# Fitting a minibinder to an O-methyltransferase surface

How can a small helical protein cover an oily patch while also satisfying the charges and backbone groups around it? This site, on an O-methyltransferase from Candidatus Absconditabacteria, posed that problem with aromatic rings and a proline set among lysines.

The target: MNYQKTCLNNIKHLSNKLNIPIISNNTEKFIVNLLNTYKPKNCLEIGTSIGYSIILQASIIQNRNGNIYGFEISKNTYKQTLDNINKSKLKNIVLYNFDFLKFPFKKVIREIDFVFIDAKKADYYKYLKLVLKIVNKNSIILLDDVIKFNDKMTTLYEFIKKNQLNYKIFQIDKNDGVMIIYI

The starting binder, 68 residues long: SFNDMVSKVLKALEKQGKLTPNEKELVRLGREYQKVFASGKDKKLEDRLEAEIRKVLSEIHEEDLAKD

In silico complex, binder last:
């Protein structure tokens, strides 16, 4: 536990120093509440950056023998995240340096209970379309930044309407919020 | 964790049975990759095989999209 807290604090310090975006404190609290409420076993994050949110999630779900998969397209950022994961001593993270949109997920990843999408905003509908093929019944899909980037969300809302997906939007910060899709 | 992904893909293709030409190529490359990875003796060849595997995976992905 001390390793995870130290690792998360170091990542937050580095984020502030280098102006690398990570989730806000309020988004962090929201995610922690979701994980404690829904108690997912298998989690997926699309867009890990330097690893703050994936390490946070992994640290919470490890107490229930939970596992998390992560995808980071940037090789350099992937290496930084992998280093941070190693420093955390967490063993329940599988990180792929791969574009999720081109990954052989049907052969590799199934039975996901919780998904956090925080990658290219204009591609949210594409990530959602693929994720729907691997999630369990009653899964939760969380999409970050949907208020701040609402102008990028037209295709996401069209997809949601076409597929009659049940969703709610929560304002988390002054100018931003998240979407939950309930499976 | 590239080796982990390759292992899972090869297992899935074994269960699938009938393979396309690109899927057959992926099996060939994947088995060679795992042998080279396990030896640890030739990082340059390992990197080249990873690049080839990524290319074939992209081609398979495009073939799958074209079926829709």
């Amino acid at each position: 536990m001390n390793y995870q807290k130290t690792c998360l604090n170091n990542i937050k310090h580095l984020s502030n120093k280098l102006n690398i975006p990570i989730i806000s404190n309020n988004t962090e609290k929201f995610i922690v509440n979701l994980l404690n409420t829904y108690k997912p076993k298998n989690c997926l994050e699309i867009g890990t950056s330097i690893g703050y949110s994936i390490i946070l999630q992994a640290s919470i779900i490890q107490n229930r023998n939970g596992n998390i998969y992560g995808f980071e397209i940037s090789k350099n950022t992937y290496k930084q995240t992998l280093d941070n994961i190693n420093k955390s001593k967490l063993k329940n993270i599988v990180l792929y340096n791969f574009d999720f949109l081109k990954f052989p997920f049907k052969k590799v990843i199934r039975e996901i209970d919780f998904v956090f999408i925080d990658a290219k905003k204009a591609d949210y509908y594409k990530y959602l379309k693929l994720v729907l093929k691997i999630v369990n019944k009653n899964s939760i899909i969380l999409l970050d930044d949907v208020i701040k980037f609402n102008d990028k969300m037209t295709t996401l809302y069209e997809f949601i309407k076409k597929n009659q997906l049940n969703y709610k939007i929560f304002q988390i910060d002054k100018n931003d919020g998240v979407m939950i899709i309930y499976i | 964790s590239f080796n982990d992904m390759v292992s899972k893909v090869l297992k899935a293709l074994e269960k699938q049975g009938k393979l396309t030409p690109n899927e057959k190529e992926l099996v060939r490359l994947g088995r060679e990759y795992q042998k080279v990875f396990a030896s640890g003796k030739d990082k340059k060849l390992e990197d080249r095989l990873e690049a080839e595997i990524r290319k074939v995976l992209s081609e398979i992905h495009e073939e799958d999209l074209a079926k829709d």

Every structure and change in binding here was computed, and none was measured. Each mutant was made from, and compared with, the best design so far, which we will call the baseline.

## 1. V9L

Binder V9, on the first helix, rested against target P104. With V9L, the binder was predicted to hold the target more firmly. Leucine reached target K107 and V108, and the binder's third helix gained contacts with F103 and P104, although binder K8 and A12 lost theirs. The longer side chain probably filled the interface better. This became the baseline.

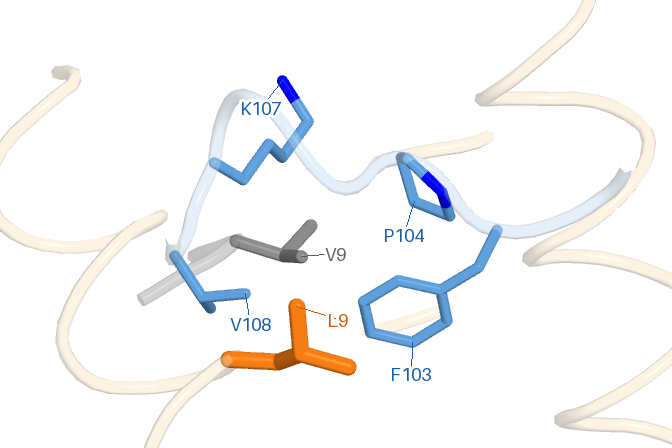
V9L, with the old side chain gray, the new one orange, and target F103, P104, K107 and V108 blue. Here and below, any dashes link polar atoms that lie close in one sampled model; the text counts only contacts that most of the models share.

## 2. R54Y and L65F

On the third helix, binder R54 hydrogen-bonded to the target's N97 backbone and lay against F98, while binder L65 grazed target L130. The pair produced far weaker predicted binding. No reliable complex emerged. Losing the arginine's hydrogen bond may have contributed, but neither mutation was tested alone.

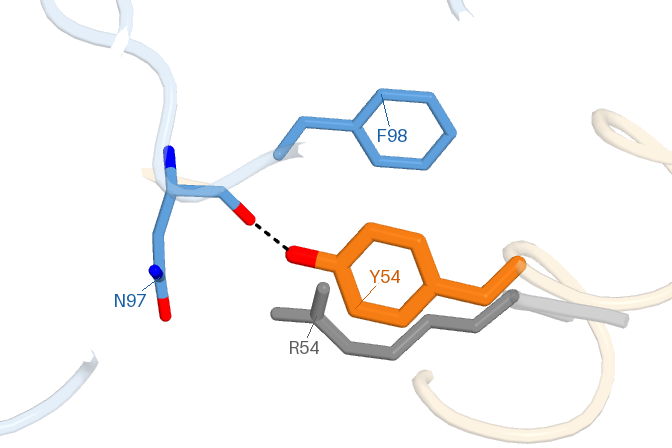
R54Y beside target N97 and F98.

## 3. H61N

Binder H61 lay along target residues L101 to F105, hydrogen-bonding to the backbones of L101 and F103. The computed effect of H61N was about neutral. Asparagine kept the L101 bond and touched K102, F103 and P104, suggesting that a smaller polar group could do much of the job. The baseline stood.

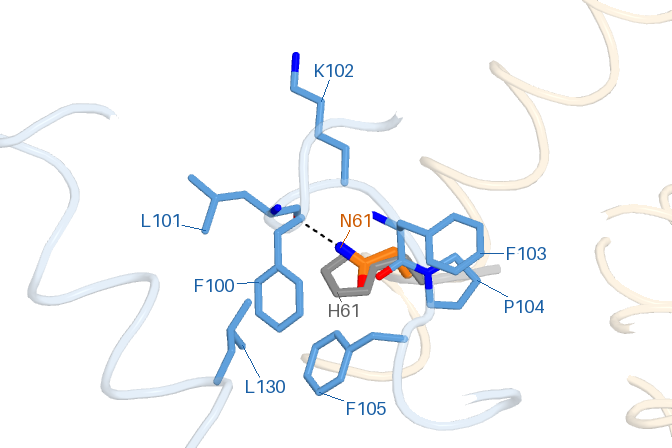
H61N with target F100 through F105 and L130.

## 4. L57W

Binder L57 sat against target F98, F103 and P104. L57W greatly weakened predicted binding, and the binder could not be placed with confidence. Tryptophan's double ring was probably too large for this space.

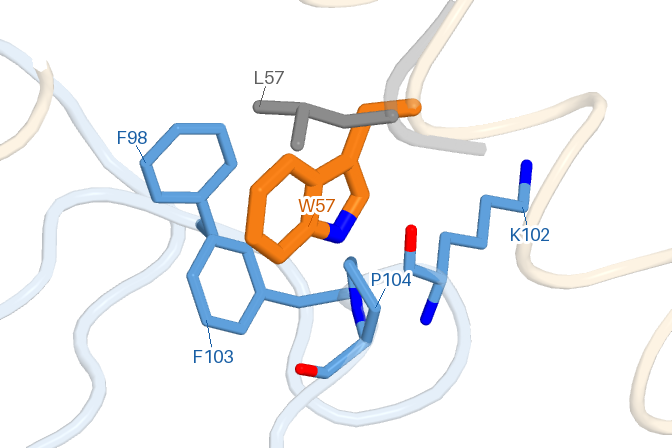
L57W laid onto the baseline's pose, near target F98, F103 and P104.

## 5. M5I and L13V

On the first helix, binder M5 touched target Y96, F98 and F103, and binder L13 touched target K107. This mutant gained a great deal of predicted affinity. I5 kept Y96 and F98, V13 kept K107, and binder A12 regained K107. These modest shifts did not explain so large a gain, or show which mutation mattered. Both were carried forward.

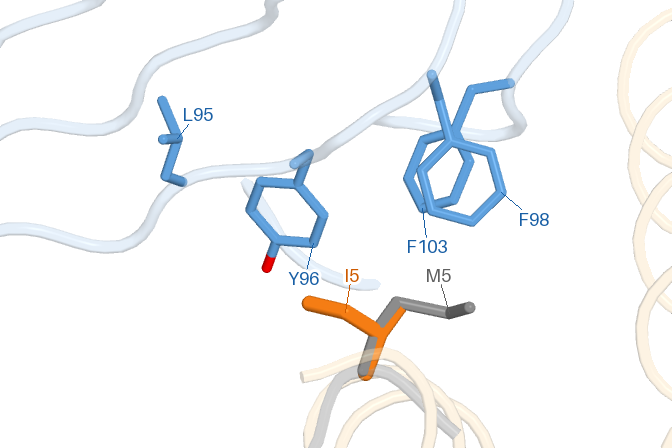
M5I among target L95, Y96, F98 and F103.

## 6. I60M

Binder I60, on the third helix, leaned on target P104. With I60M, the modelled binder held the target less firmly. Methionine touched the same proline, so the contacts offered no explanation, though a more flexible chain may have cost more to hold still.

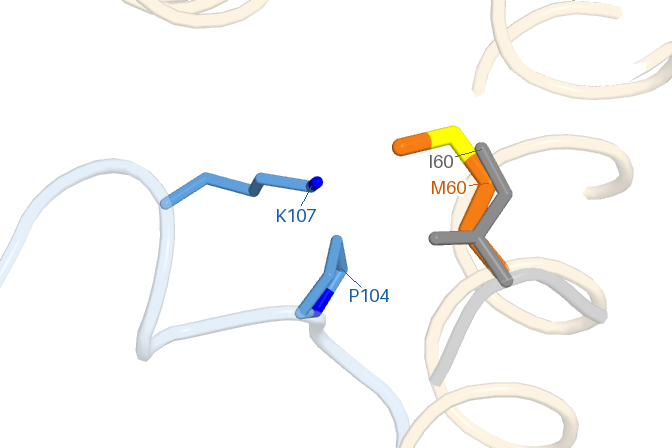
I60M near target P104 and K107.

## 7. L57F

Binder L57 still faced target F98, F103 and P104. What L57F produced was essentially unaltered predicted binding. Phenylalanine kept those partners, so a single ring apparently fitted. Contacts added elsewhere, including binder I5 with target F103, brought no clear benefit, and leucine stayed.

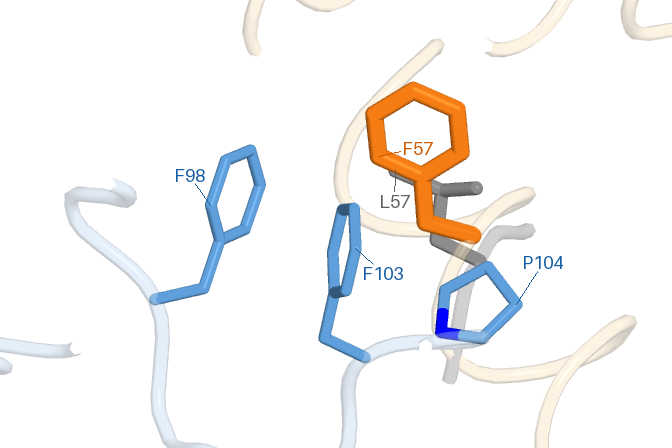
L57F against target F98, F103 and P104.

## 8. L9V and L65Y

In this baseline, binder L9 touched target F103, and binder L65 brushed target L130 and K133. The predicted effect of the pair was strongly detrimental, leaving no dependable bound structure. L9V undid an earlier gain, but the bulky tyrosine may also have hurt.

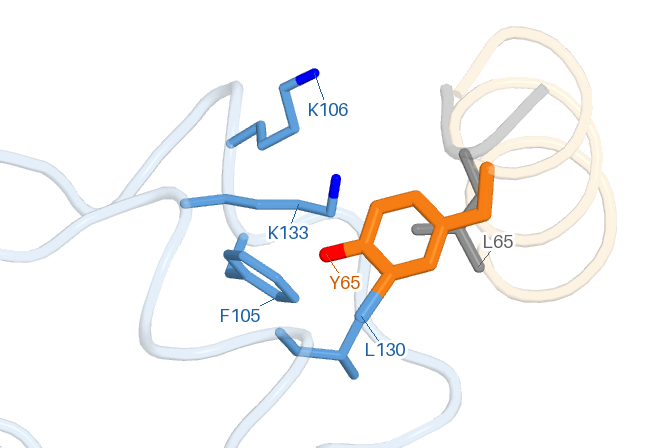
L65Y near target F105, K106, L130 and K133.

## 9. R54S

Binder R54 bonded to the target's N97 backbone and rested on F98. R54S weakened computed binding. Serine lost the hydrogen bond and scarcely reached F98, and new contacts elsewhere with target F103 and L130 did not compensate. Arginine's length and polar tip both seemed useful.

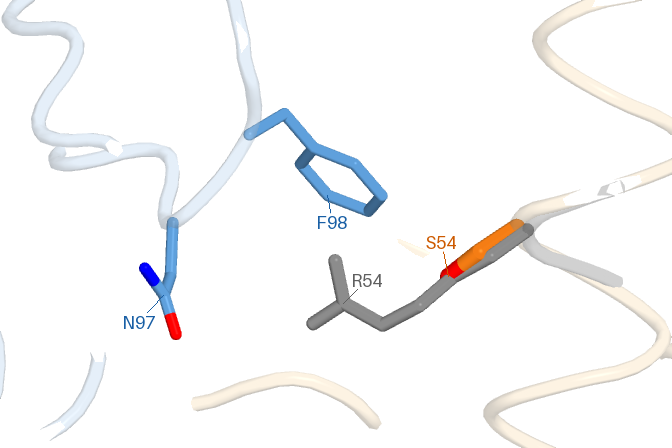
R54S beside target N97 and F98.

## 10. S1N and I60Y

Binder S1, at the chain's start, skimmed target Y78, while binder I60 met target P104. The mutant lost much of its predicted affinity, and its placement was uncertain. Tyrosine may have crowded the proline, although S1N could not be ruled out.

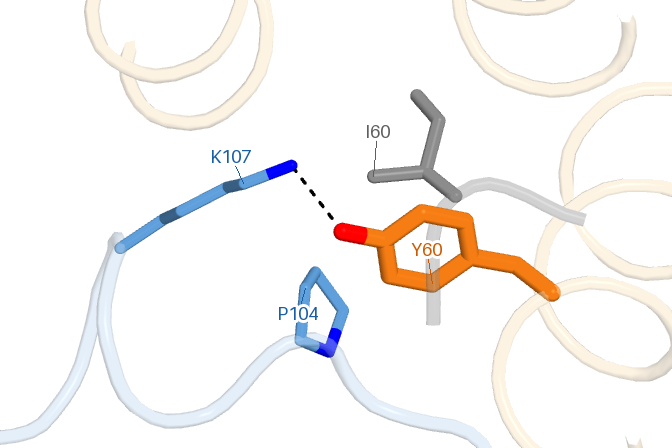
I60Y near target P104 and K107.

## 11. I5A, R54V and D68M

Binder I5 touched target Y96 and F98, R54 engaged target N97 and F98, and the terminal D68 formed salt bridges with target K106 and K133. With these mutations, the binder was predicted to hold the target far less firmly. No trustworthy arrangement was found, plausibly because nonpolar surface, a hydrogen bond and charge pairing were removed together.

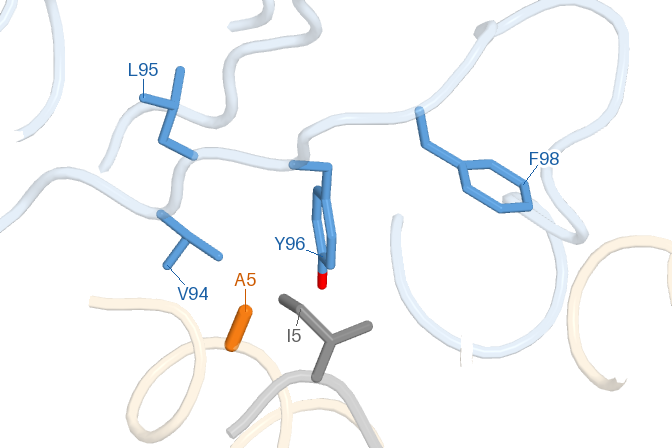
I5A among target V94, L95, Y96 and F98.

## 12. R54S and H61M

Binder R54 and H61 both bonded to target backbone, the first at N97 and the second at L101 and F103. The pair produced much weaker modelled binding, without a credible complex. Since R54S alone had cost less, H61M probably added to the damage: methionine could not make the bond that asparagine had preserved.

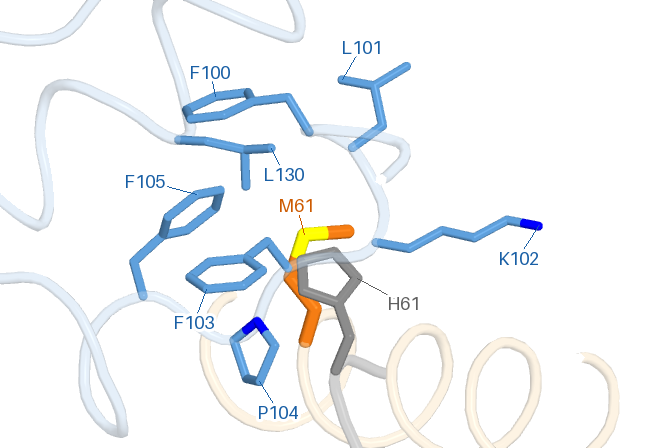
H61M with target F100 through F105 and L130.

## 13. L9A, E23A and D68I

Binder L9 touched target F103, E23 on the second helix paired with target K107, and D68 paired with target K106 and K133. The computed effect was severely detrimental, and the binding geometry was unresolved. Shrinking the leucine or removing either acid could have been responsible.

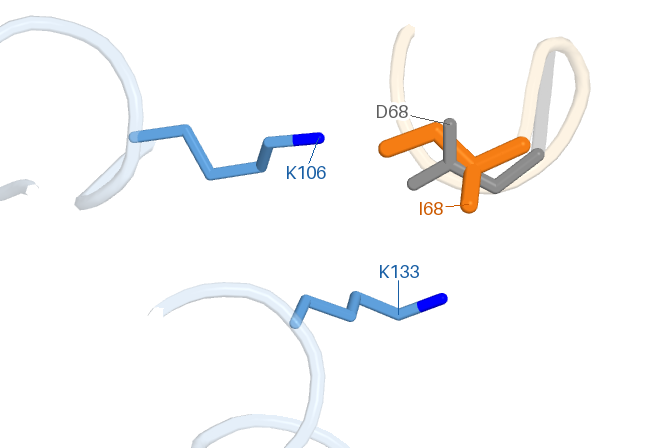
D68I laid onto the baseline's pose, near target K106 and K133.

## 14. F2Y, H61Y and D68N

Binder F2 lay on target F98, H61 bonded to the target loop's backbone, and D68 bridged to target K106 and K133. Together the mutations sharply weakened predicted binding, and no contacts could be reliably assigned. Crowding at position 61 and the lost charge were both plausible causes.

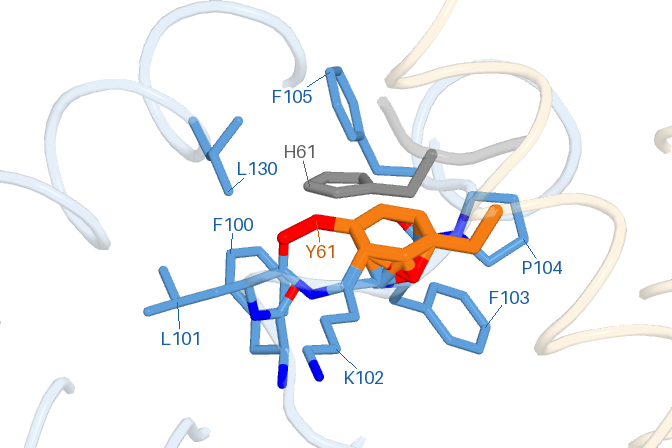
H61Y with target F100 through F105 and L130.

## 15. L57Y

Binder L57 occupied the patch formed by target F98, F103 and P104. The L57Y mutant suffered a large loss of predicted affinity and found no convincing position. Because phenylalanine had been tolerated, the likely culprit was the hydroxyl, a polar group that is costly to bury among nonpolar rings.

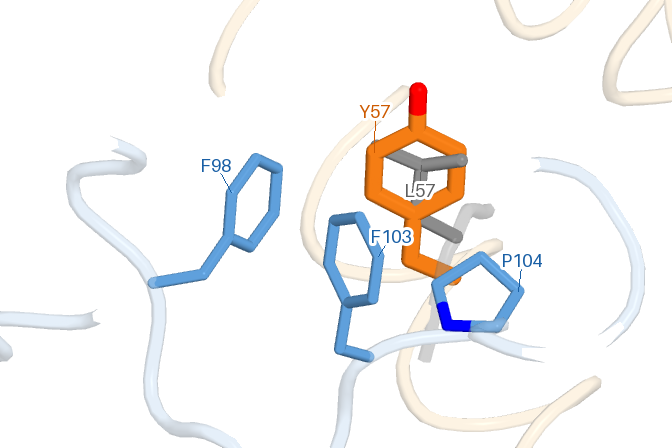
L57Y against target F98, F103 and P104.

## 16. E59K

Binder E59, on the third helix, had no lasting contact with the target. With E59K, the binder was predicted to hold the target more firmly. Lysine made no steady contact either, though binder I5 now reached target F103. The contacts did not settle the cause, which was perhaps an indirect effect on the binder's helices. This became the baseline.

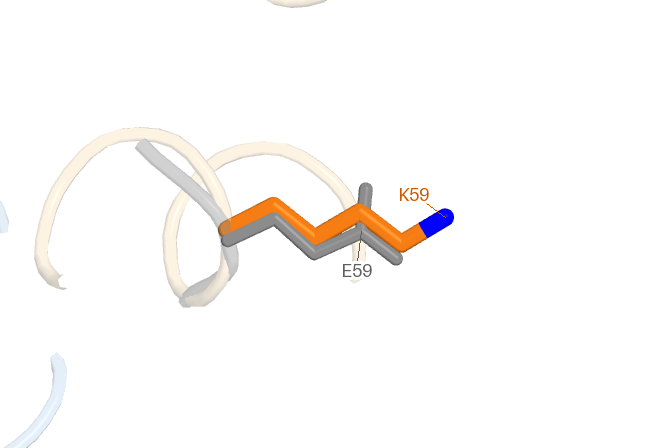
E59K, with no target residue close enough to draw.

## 17. I5M, L57F and S58I

Binder I5 touched target Y96, F98 and F103, L57 touched target F98, F103 and P104, and S58 only just reached target K102. The combination produced tighter predicted binding and was kept.

M5 met target Y96, N97 and F103, F57 retained leucine's partners, and I58 settled against target F98 and K102. Binder S1, K8 and L9 picked up target Y78, Y96 and K107, respectively, while binder F2 left F98. Isoleucine's added nonpolar surface was an attractive explanation, but no mutant isolated it.

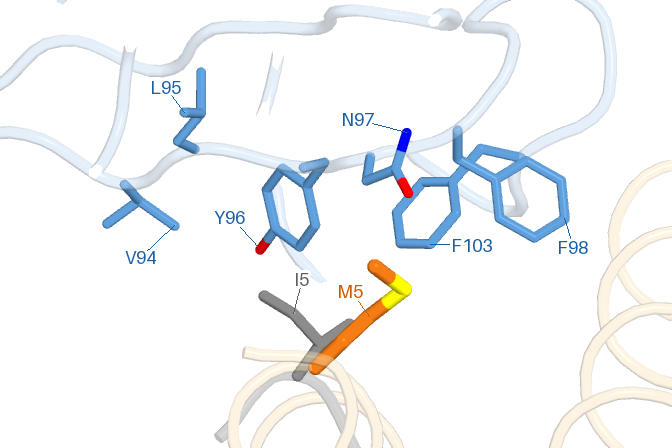
I5M with target V94 through F98 and F103.

## What this target wants from a binder

That last mutant was the best overall, with far better predicted binding than the start. It carried V9L, L13V, L57F, S58I and E59K, and position 5 had returned to methionine.

The final binder: SFNDMVSKLLKAVEKQGKLTPNEKELVRLGREYQKVFASGKDKKLEDRLEAEIRKVFIKIHEEDLAKD

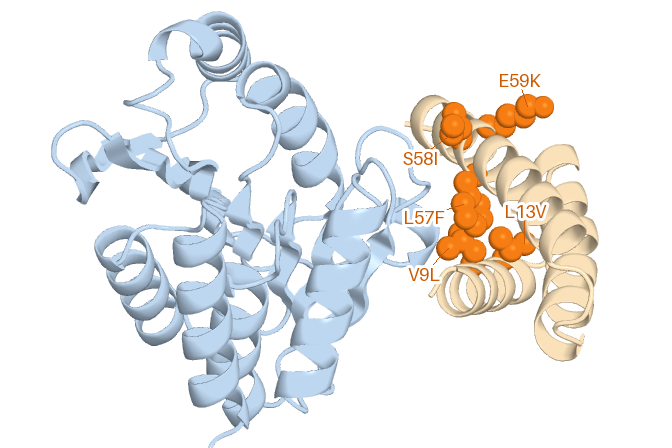
The final complex, with the target pale blue, the binder pale orange, and side chains that differ from the start as orange spheres.

The predictions favored well-fitted nonpolar side chains over target Y96, F98, F103 and P104. On the binder, that meant methionine or isoleucine at 5, leucine at 9, leucine or phenylalanine at 57, and isoleucine at 60. Valine at 13 and isoleucine at 58 belonged to improved designs, but only in combination. Lysine at 59 helped without steadily touching the target.

Around that center, they favored side chains able to hydrogen-bond to target backbone: arginine at 54, and histidine or asparagine at 61. The final model also paired binder E23 and D64 with target K107, and binder D68 with target K106 and K133, although none of these acids was tested alone.

They argued against tryptophan or tyrosine at 57, methionine at 60 and serine at 54. With less certainty, because the mutations came in groups, they also disfavored aromatic replacements at 60, 61 and 65, alanine at 5 or 9, and removing the acids that faced the target's lysines.